A binder for this site on the NIPSNAP domain-containing protein from Mycobacteriales has to match several kinds of chemistry at once. The target presents bulky tryptophans among charged and polar side chains, on a surface built from helices, strands and the tip of its chain.

Target sequence: MADQRIHIVDRVTTEPGRGRAFADAYLSDYVPQAVRTGMTLDRVLVSPPVWLEDDGNTVTAIWTVSGHEQWWQTAIARRFDAGFADFWDRVEPMVAQRSRSMAATAESVEDLCRV

Starting minibinder, 77 residues: MTDEELEELSRKELIKRVKEAKDHISDKEYKKLEKALKKNIEKWSLKKIILIGLLVQQIVKSGENLYEAVLKVMLKN

Predicted starting complex, target first:
């Protein structure tokens, strides 16, 4: 049985000294909203593994959805929910750079792409 | 929600995502994507709509210029 799971990777580089504040806000505010849409939080990672005062931390959140359709339906529903955009607006002063990537395990990619 | 409702919402969502990519690719590239989208979107399966949506999100959210990959999928029969 082929693995249909899609992994979503948020990567945030914070402004100097703001790593902890961003991670706390993400866990307390963003995560509950995303979980309510059906996403599963695998983990939130902080690099380096110490809170920096004069540099930014990189905070990486890894999420799983069961497949392309769950991801897409979540994306449609989420467009009508301002809470996600409001979160990113509130944390913008703490964020130097952010990105979101979607991924699958290497062995599942071919099956996921079959259209 | 019915399959027909999901398909219509999906077409609307894809149109929005392609518009959001405008600021991340050149005007010439955007015009090509917009043309291919308008010509073909009614013919695409839900799986194809979703694949295109995924690739367009990568352009917007990760900063990768995947214009050629998107156009190739849009034009593939």
């Amino acid at each position: 049985m082929a693995d249909q799971r899609i992994h979503i990777v948020d990567r945030v580089t914070t402004e100097p000294g703001r790593g902890r504040a961003f991670a706390d806000a993400y866990l307390s505010d963003y995560v509950p909203q995303a979980v309510r849409t059906g996403m599963t939080l695998d983990r939130v990672l902080v690099s380096p593994p110490v809170w920096l005062e004069d540099d930014g931390n990189t905070v990486t959140a890894i999420w799983t959805v069961s497949g392309h359709e769950q991801w897409w339906q979540t994306a449609i529903a989420r467009r009508f929910d301002a809470g996600f955009a409001d979160f990113w607006d509130r944390v913008e002063p703490m964020v130097a750079q952010r990105s979101r990537s979607m991924a699958a395990t290497a062995e599942s990619v071919e099956d996921l792409c079959r259209v | 929600m019915t399959d027909e409702e999901l398909e219509e919402l999906s077409r609307k969502e894809l149109i929005k995502r392609v518009k959001e990519a405008k600021d991340h690719i050149s005007d010439k590239e955007y015009k090509k994507l917009e043309k291919a989208l308008k010509k073909n979107i009614e013919k695409w399966s839900l799986k194809k709509i979703i694949l295109i949506g995924l690739l367009v999100q990568q352009i917007v959210k990760s900063g990768e210029n995947l214009y050629e990959a998107v156009l190739k999928v849009m034009l593939k029969n």

All structures here are modelled, and each effect on binding is judged from a prediction model's scoring of the interface rather than measured. Every variant is made from the best design so far and compared with it.

What does K16D do in the binder's first helix? K16 rests against target R79, placing two positive charges close together. Predicted binding is about the same, so K16 stays. The aspartate forms a salt bridge with R79, and the contacts do not explain why this brings no clear gain.

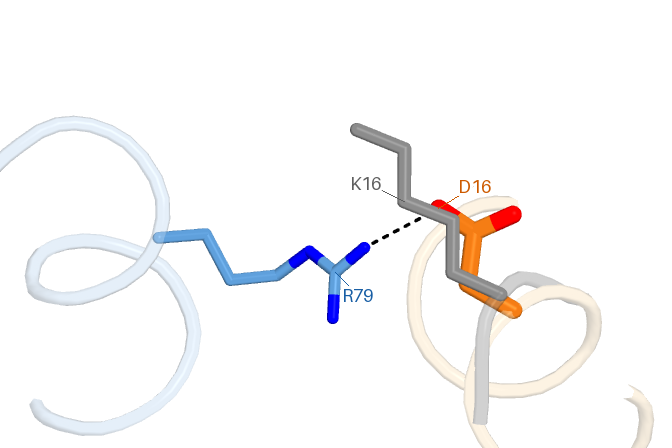
K16D beside target R79, with the old side chain in gray, the new one in orange and the target's residues in blue. These views use one predicted model apiece and draw its polar contacts as dashes; only those that persist from model to model count as bonds in the text.

How does the binder respond to S45Y? S45 lies in a loop and makes no lasting contact with the target. Predicted affinity is far lower, and serine is retained. The variant cannot be placed on the target with confidence, so the cause remains uncertain.

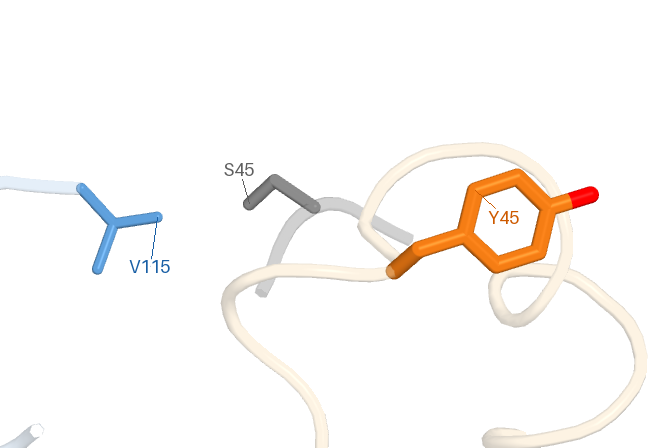
S45Y overlaid on the earlier design's pose, with target V115.

What follows from L6Y in the first helix, where L6 touches target Q73? This variant is superior by the score and becomes the best design so far. Y6 keeps the Q73 contact and also reaches target W72 and I76, suggesting that the larger aromatic side chain covers more of the target's helical surface.

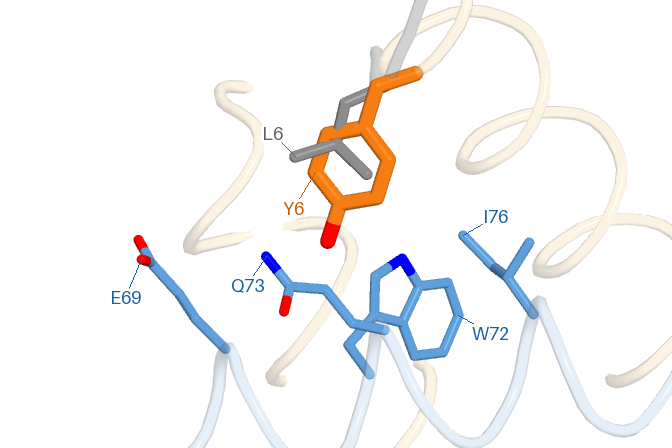
L6Y with target E69, W72, Q73 and I76.

What about K48Y in the third helix? K48 only grazes V115, the target's last residue. The mutation is predicted to diminish binding greatly and is dropped. The model finds no reliable arrangement for the complex, leaving no contacts from which to infer a reason.

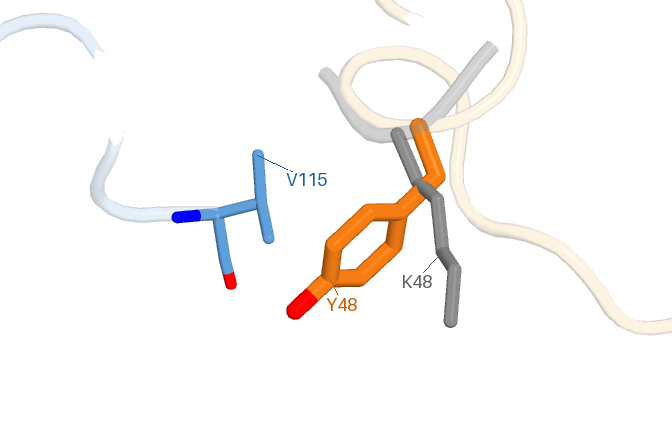
K48Y overlaid on the earlier design's pose, with target V115.

How does the pair R17L/V73L fare? Binder R17, in the first helix, lies against target W72 and near the like charge of R79, while binder V73, in the fourth helix, has no steady partner on the target. Predicted binding is stronger, and both mutations carry forward. L17 touches W72 and R79 without the charge conflict, and L73 still makes no steady contact. Elsewhere, binder K47 gains a hydrogen bond to the target's L112 backbone, and binder L51 and Q57 meet target C113 and M102, respectively, although Y6 loses I76 and binder I49 loses W72. Less repulsion near R79 is a plausible cause, but neither mutation is tested alone.

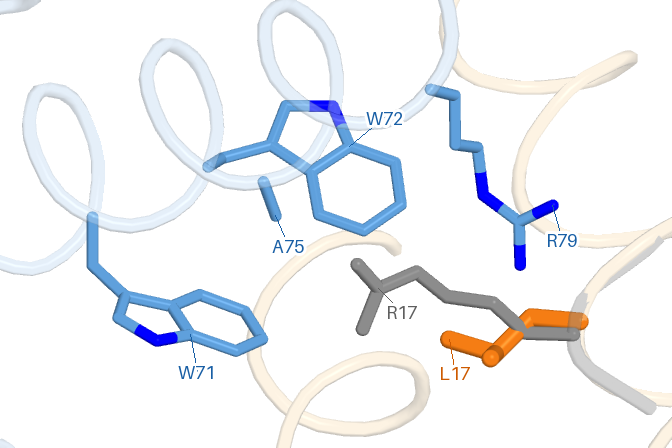
R17L with target W71, W72, A75 and R79.

What happens with L51F? In the third helix, L51 nestles against target C113 and V115. Predicted affinity is lower, so leucine remains. F51 keeps both partners and adds target H68 and L112, while binder K47 trades its packing against target R114 for V115. The ring may disturb the fit around the target's tail despite touching more of it.

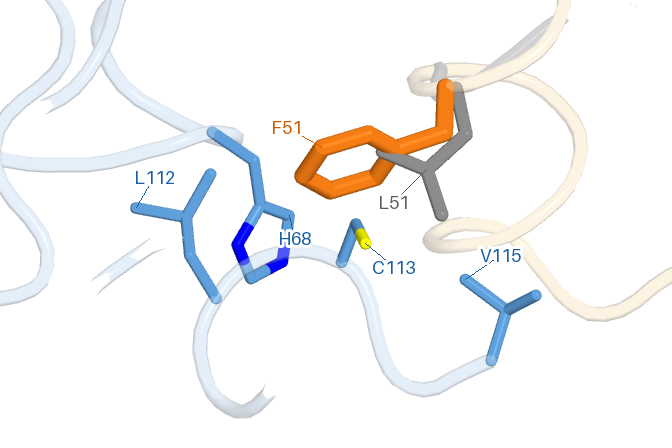
L51F with target H68, L112, C113 and V115.

What is the effect of L54P? L54 extends from the third helix to target W71 and M102. The variant is far inferior by the score and is set aside. P54 still meets both residues and adds W72, but binder K47 loses its hydrogen bonds to the target backbone at L112 and R114. Proline lacks the amide hydrogen that a helix uses, so it probably distorts this part of the binder.

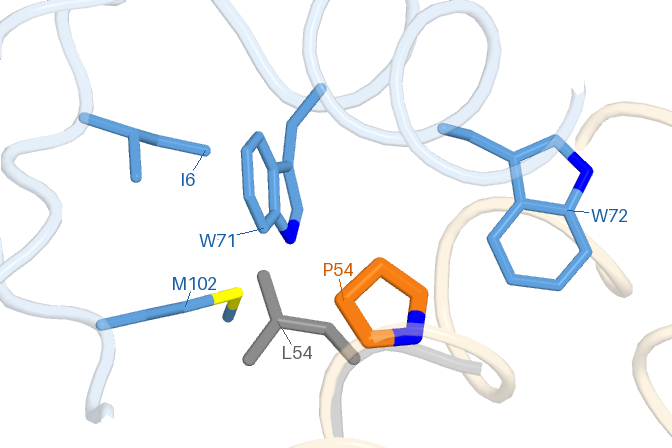
L54P with target I6, W71, W72 and M102.

How does L51K compare with the leucine and its nonpolar contacts to target C113 and V115? Predicted binding is weaker, and L51 is kept. K51 forms hydrogen bonds to the backbone of those same residues, while binder K47 loses its own bonds to L112 and R114. Taken with L51F, this suggests that a moderately sized hydrophobic side chain fits best beside K47.

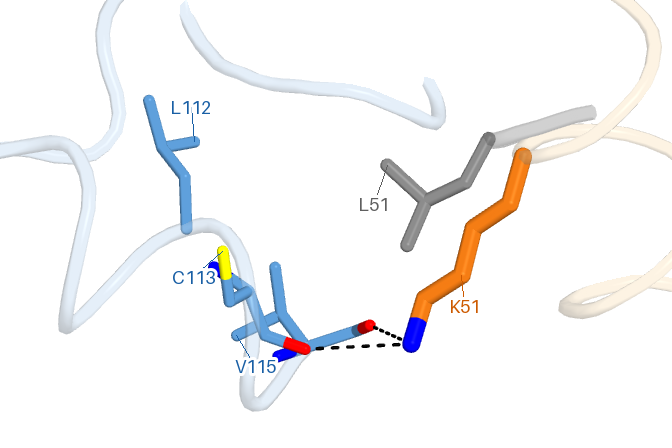
L51K with target L112, C113 and V115.

What does K47N change? K47, in the third helix, lies along target H68 and R114 and donates hydrogen bonds to the backbone of L112 and R114. The mutation is predicted to diminish binding and is not adopted. N47 merely brushes target V115, probably because asparagine is too short to reach the lysine's partners.

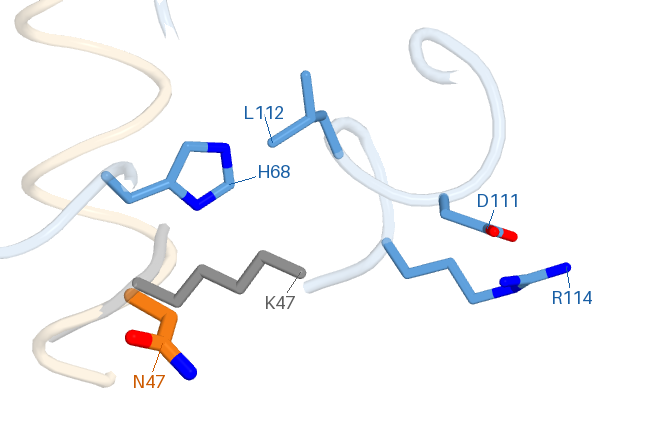
K47N with target H68, D111, L112 and R114.

What comes of L54F/S62Q, both in the third helix? L54 sits against target W71 and M102, and S62 skims target S99 and R100. Predicted affinity is much lower, and neither mutation is kept. F54 adds contacts with target I6 and H68, Q62 settles against R100, and binder K47 loses its hold on L112 and R114. Crowding by the ring is possible, though the two mutations' effects cannot be separated.

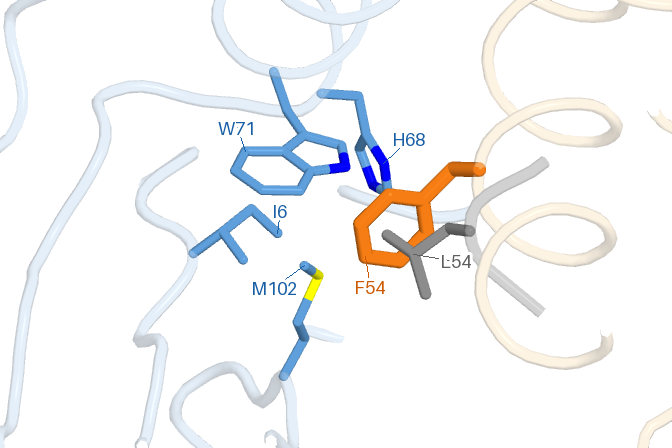
L54F with target I6, H68, W71 and M102.

What if E20R reverses a charge in the first helix? E20 forms a salt bridge with target R79. By the score, the variant is inferior, so glutamate stays. R20 finds no lasting contact with the target, and the lost charge pair is the likely cost.

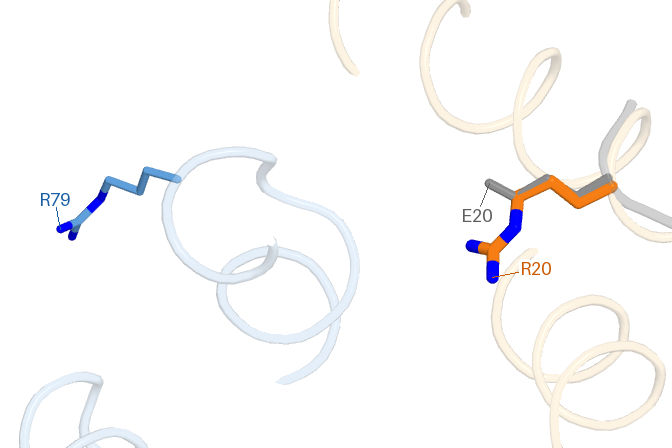
E20R with target R79.

Where does K47D lead? The lysine it replaces contacts target H68 and bonds to the backbone of L112 and R114. Predicted binding is weaker, and K47 remains. D47 makes a hydrogen bond to H68 but none to the target's tail. As with asparagine, a short side chain seems unable to replace a long donor reaching for backbone carbonyls.

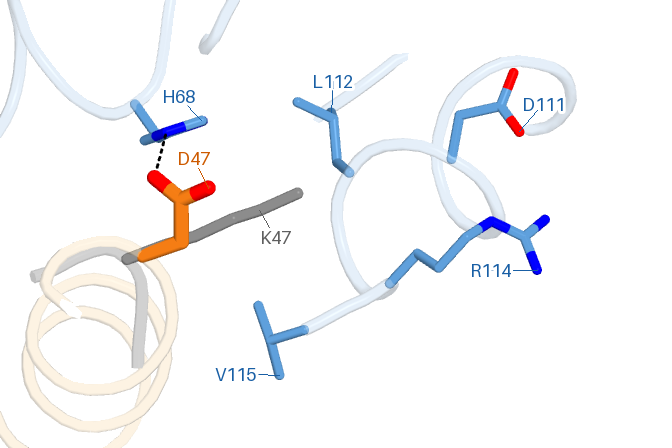
K47D with target H68, D111, L112, R114 and V115.

How does K61D play out in the third helix? K61 touches target R100 and shares a backbone-to-backbone hydrogen bond with it, with its charge near target R98. Predicted binding is far stronger, making this the best design so far. D61 preserves both interactions with R100, and the like-charge pairing with R98 is gone. No new salt bridge appears, so the gain probably reflects relief of repulsion beside an arginine-rich strand.

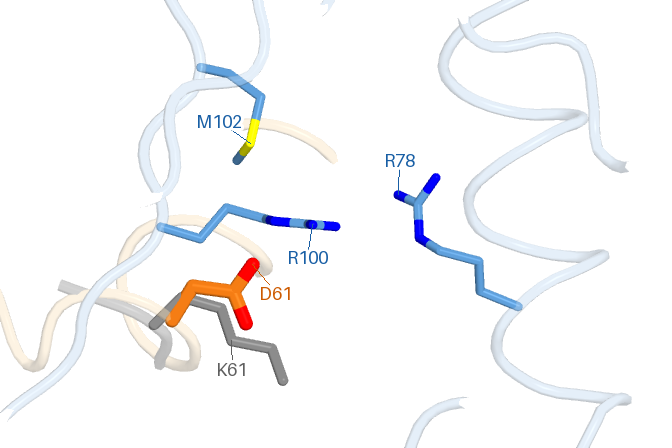
K61D with target R78, R100 and M102.

What does the combination E20R/L54F do? E20 pairs with target R79, and L54 contacts target W71 and M102. Together the mutations are predicted to diminish binding sharply, and both are discarded. R20 puts a positive charge near R79, while F54 again extends to target I6 and H68. Both variants containing L54F suffer large predicted losses, which casts suspicion on the ring without isolating its effect.

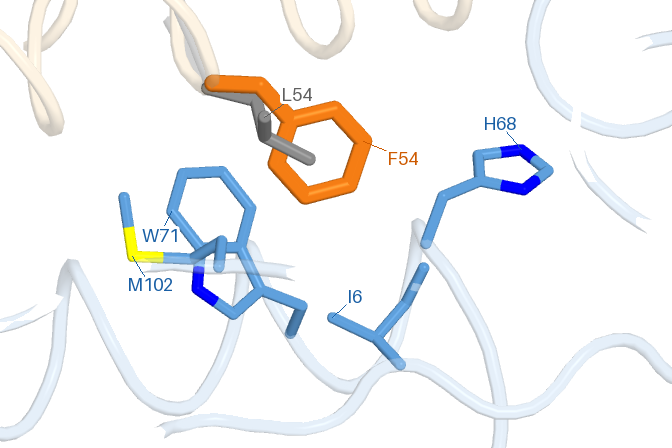
L54F with target I6, H68, W71 and M102.

What results from K32E in the second helix? K32 has no persistent contact with the target. Predicted affinity is essentially unchanged, and the lysine stays. E32 makes no steady contact either, so the charge here appears to matter little to the interface.

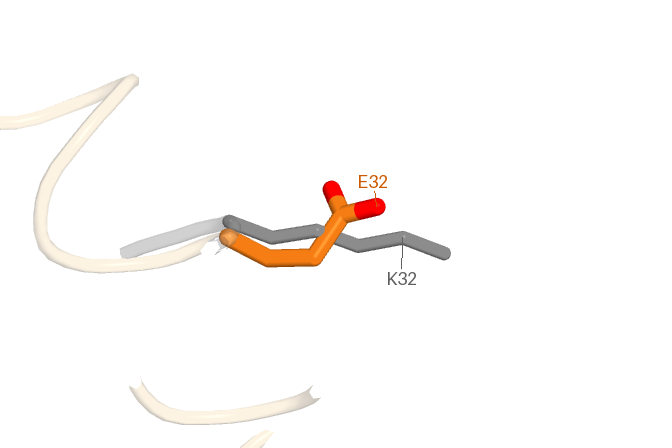
K32E, with no target residue close enough to be drawn.

How does L46R fare in the third helix? L46 does not consistently touch the target. The mutation is predicted to boost binding and joins the best design so far. R46 lies against target E69 and forms a salt bridge with it. Arginine's reach and positive charge probably let it engage a partner that leucine cannot use.

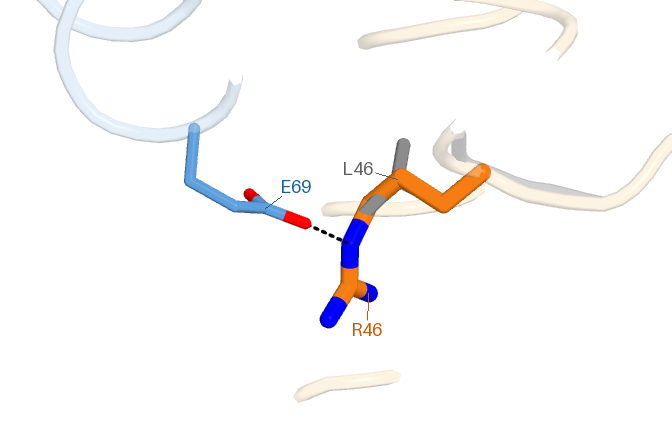
L46R with target E69.

What is the consequence of E13R in the first helix? E13 rests on target W72, I76 and F80 and makes a salt bridge with R79. Predicted binding is much weaker, so E13 is retained. R13 still touches W72 and I76 and bonds to the backbone of target A75, but the salt bridge disappears, and both it and binder L9 lose F80. The new bond apparently cannot make up for these losses.

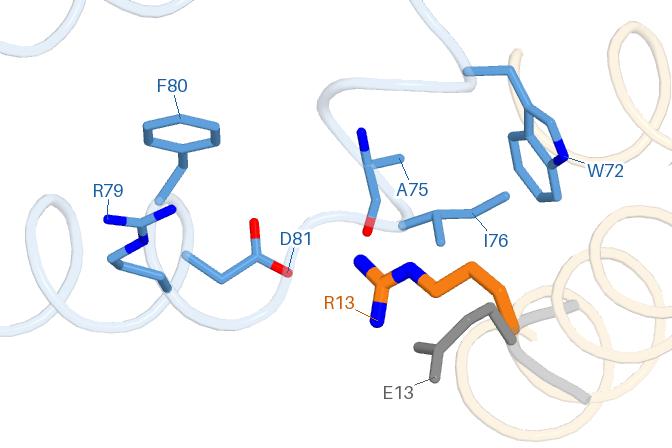
E13R with target W72, A75, I76, R79, F80 and D81.

What does G53Y bring to the third helix? G53 makes only glancing contact with target W71 and W72. The variant is far inferior by the score, and glycine stays. Y53 presses against both tryptophans, but the binder shifts on the target and D61 loses its backbone hydrogen bond with target R100. Glycine probably allows a close approach that a bulky ring prevents.

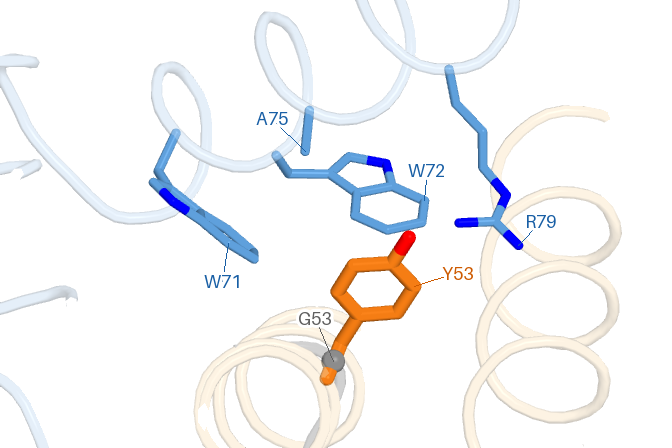
G53Y with target W71, W72, A75 and R79.

The best design overall carries L6Y/R17L/L46R/K61D/V73L. Its predicted binding is far stronger than that of the start, and its interface is modelled with confidence.

Final sequence: MTDEEYEELSRKELIKLVKEAKDHISDKEYKKLEKALKKNIEKWSRKKIILIGLLVQQIVDSGENLYEAVLKLMLKN

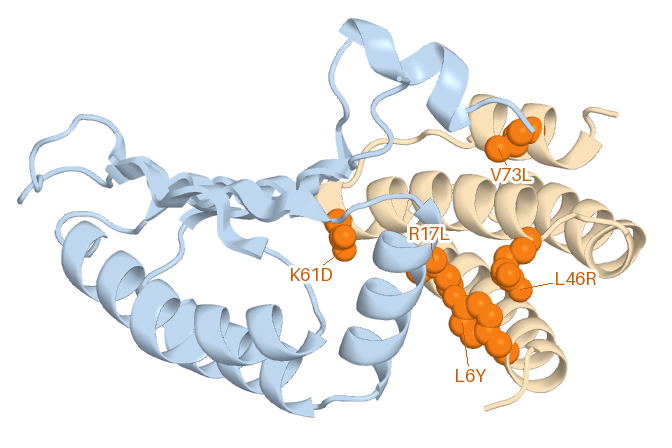
The whole final complex, with the target in pale blue, the binder in pale orange and the side chains that differ from the start as orange spheres.

The predictions favor a closely fitted nonpolar center on the binder's third helix. I50 lies against target H68, E69, W71 and W72, L54 and Q57 meet W71 and M102, and L51 covers C113 and V115. Leucine is preferred at binder positions 51 and 54, and glycine at 53, over the alternatives tried. From the first helix, S10 bonds to target W72 and L9 touches F80. Tyrosine at position 6 and the R17L/V73L pair are favored when introduced, though none of the three is among the final model's steady contacts.

Around that center, the predictions favor complementary charges. Acidic side chains at binder positions 13 and 20 pair with target R79, arginine at 46 pairs with E69, and aspartate at 61 suits the strand bearing R98 and R100. The target's backbone supplies further anchors: L112 and R114 for the long donor K47, M102 for Q58, and R100 for the backbone of D61. The models argue against positive charge at binder positions 13, 20 and 61, short side chains at 47, lysine at 51 and proline at 54. They also disfavor aromatic rings at 45, 48, 51, 53 and probably 54, even where a ring touches more of the target.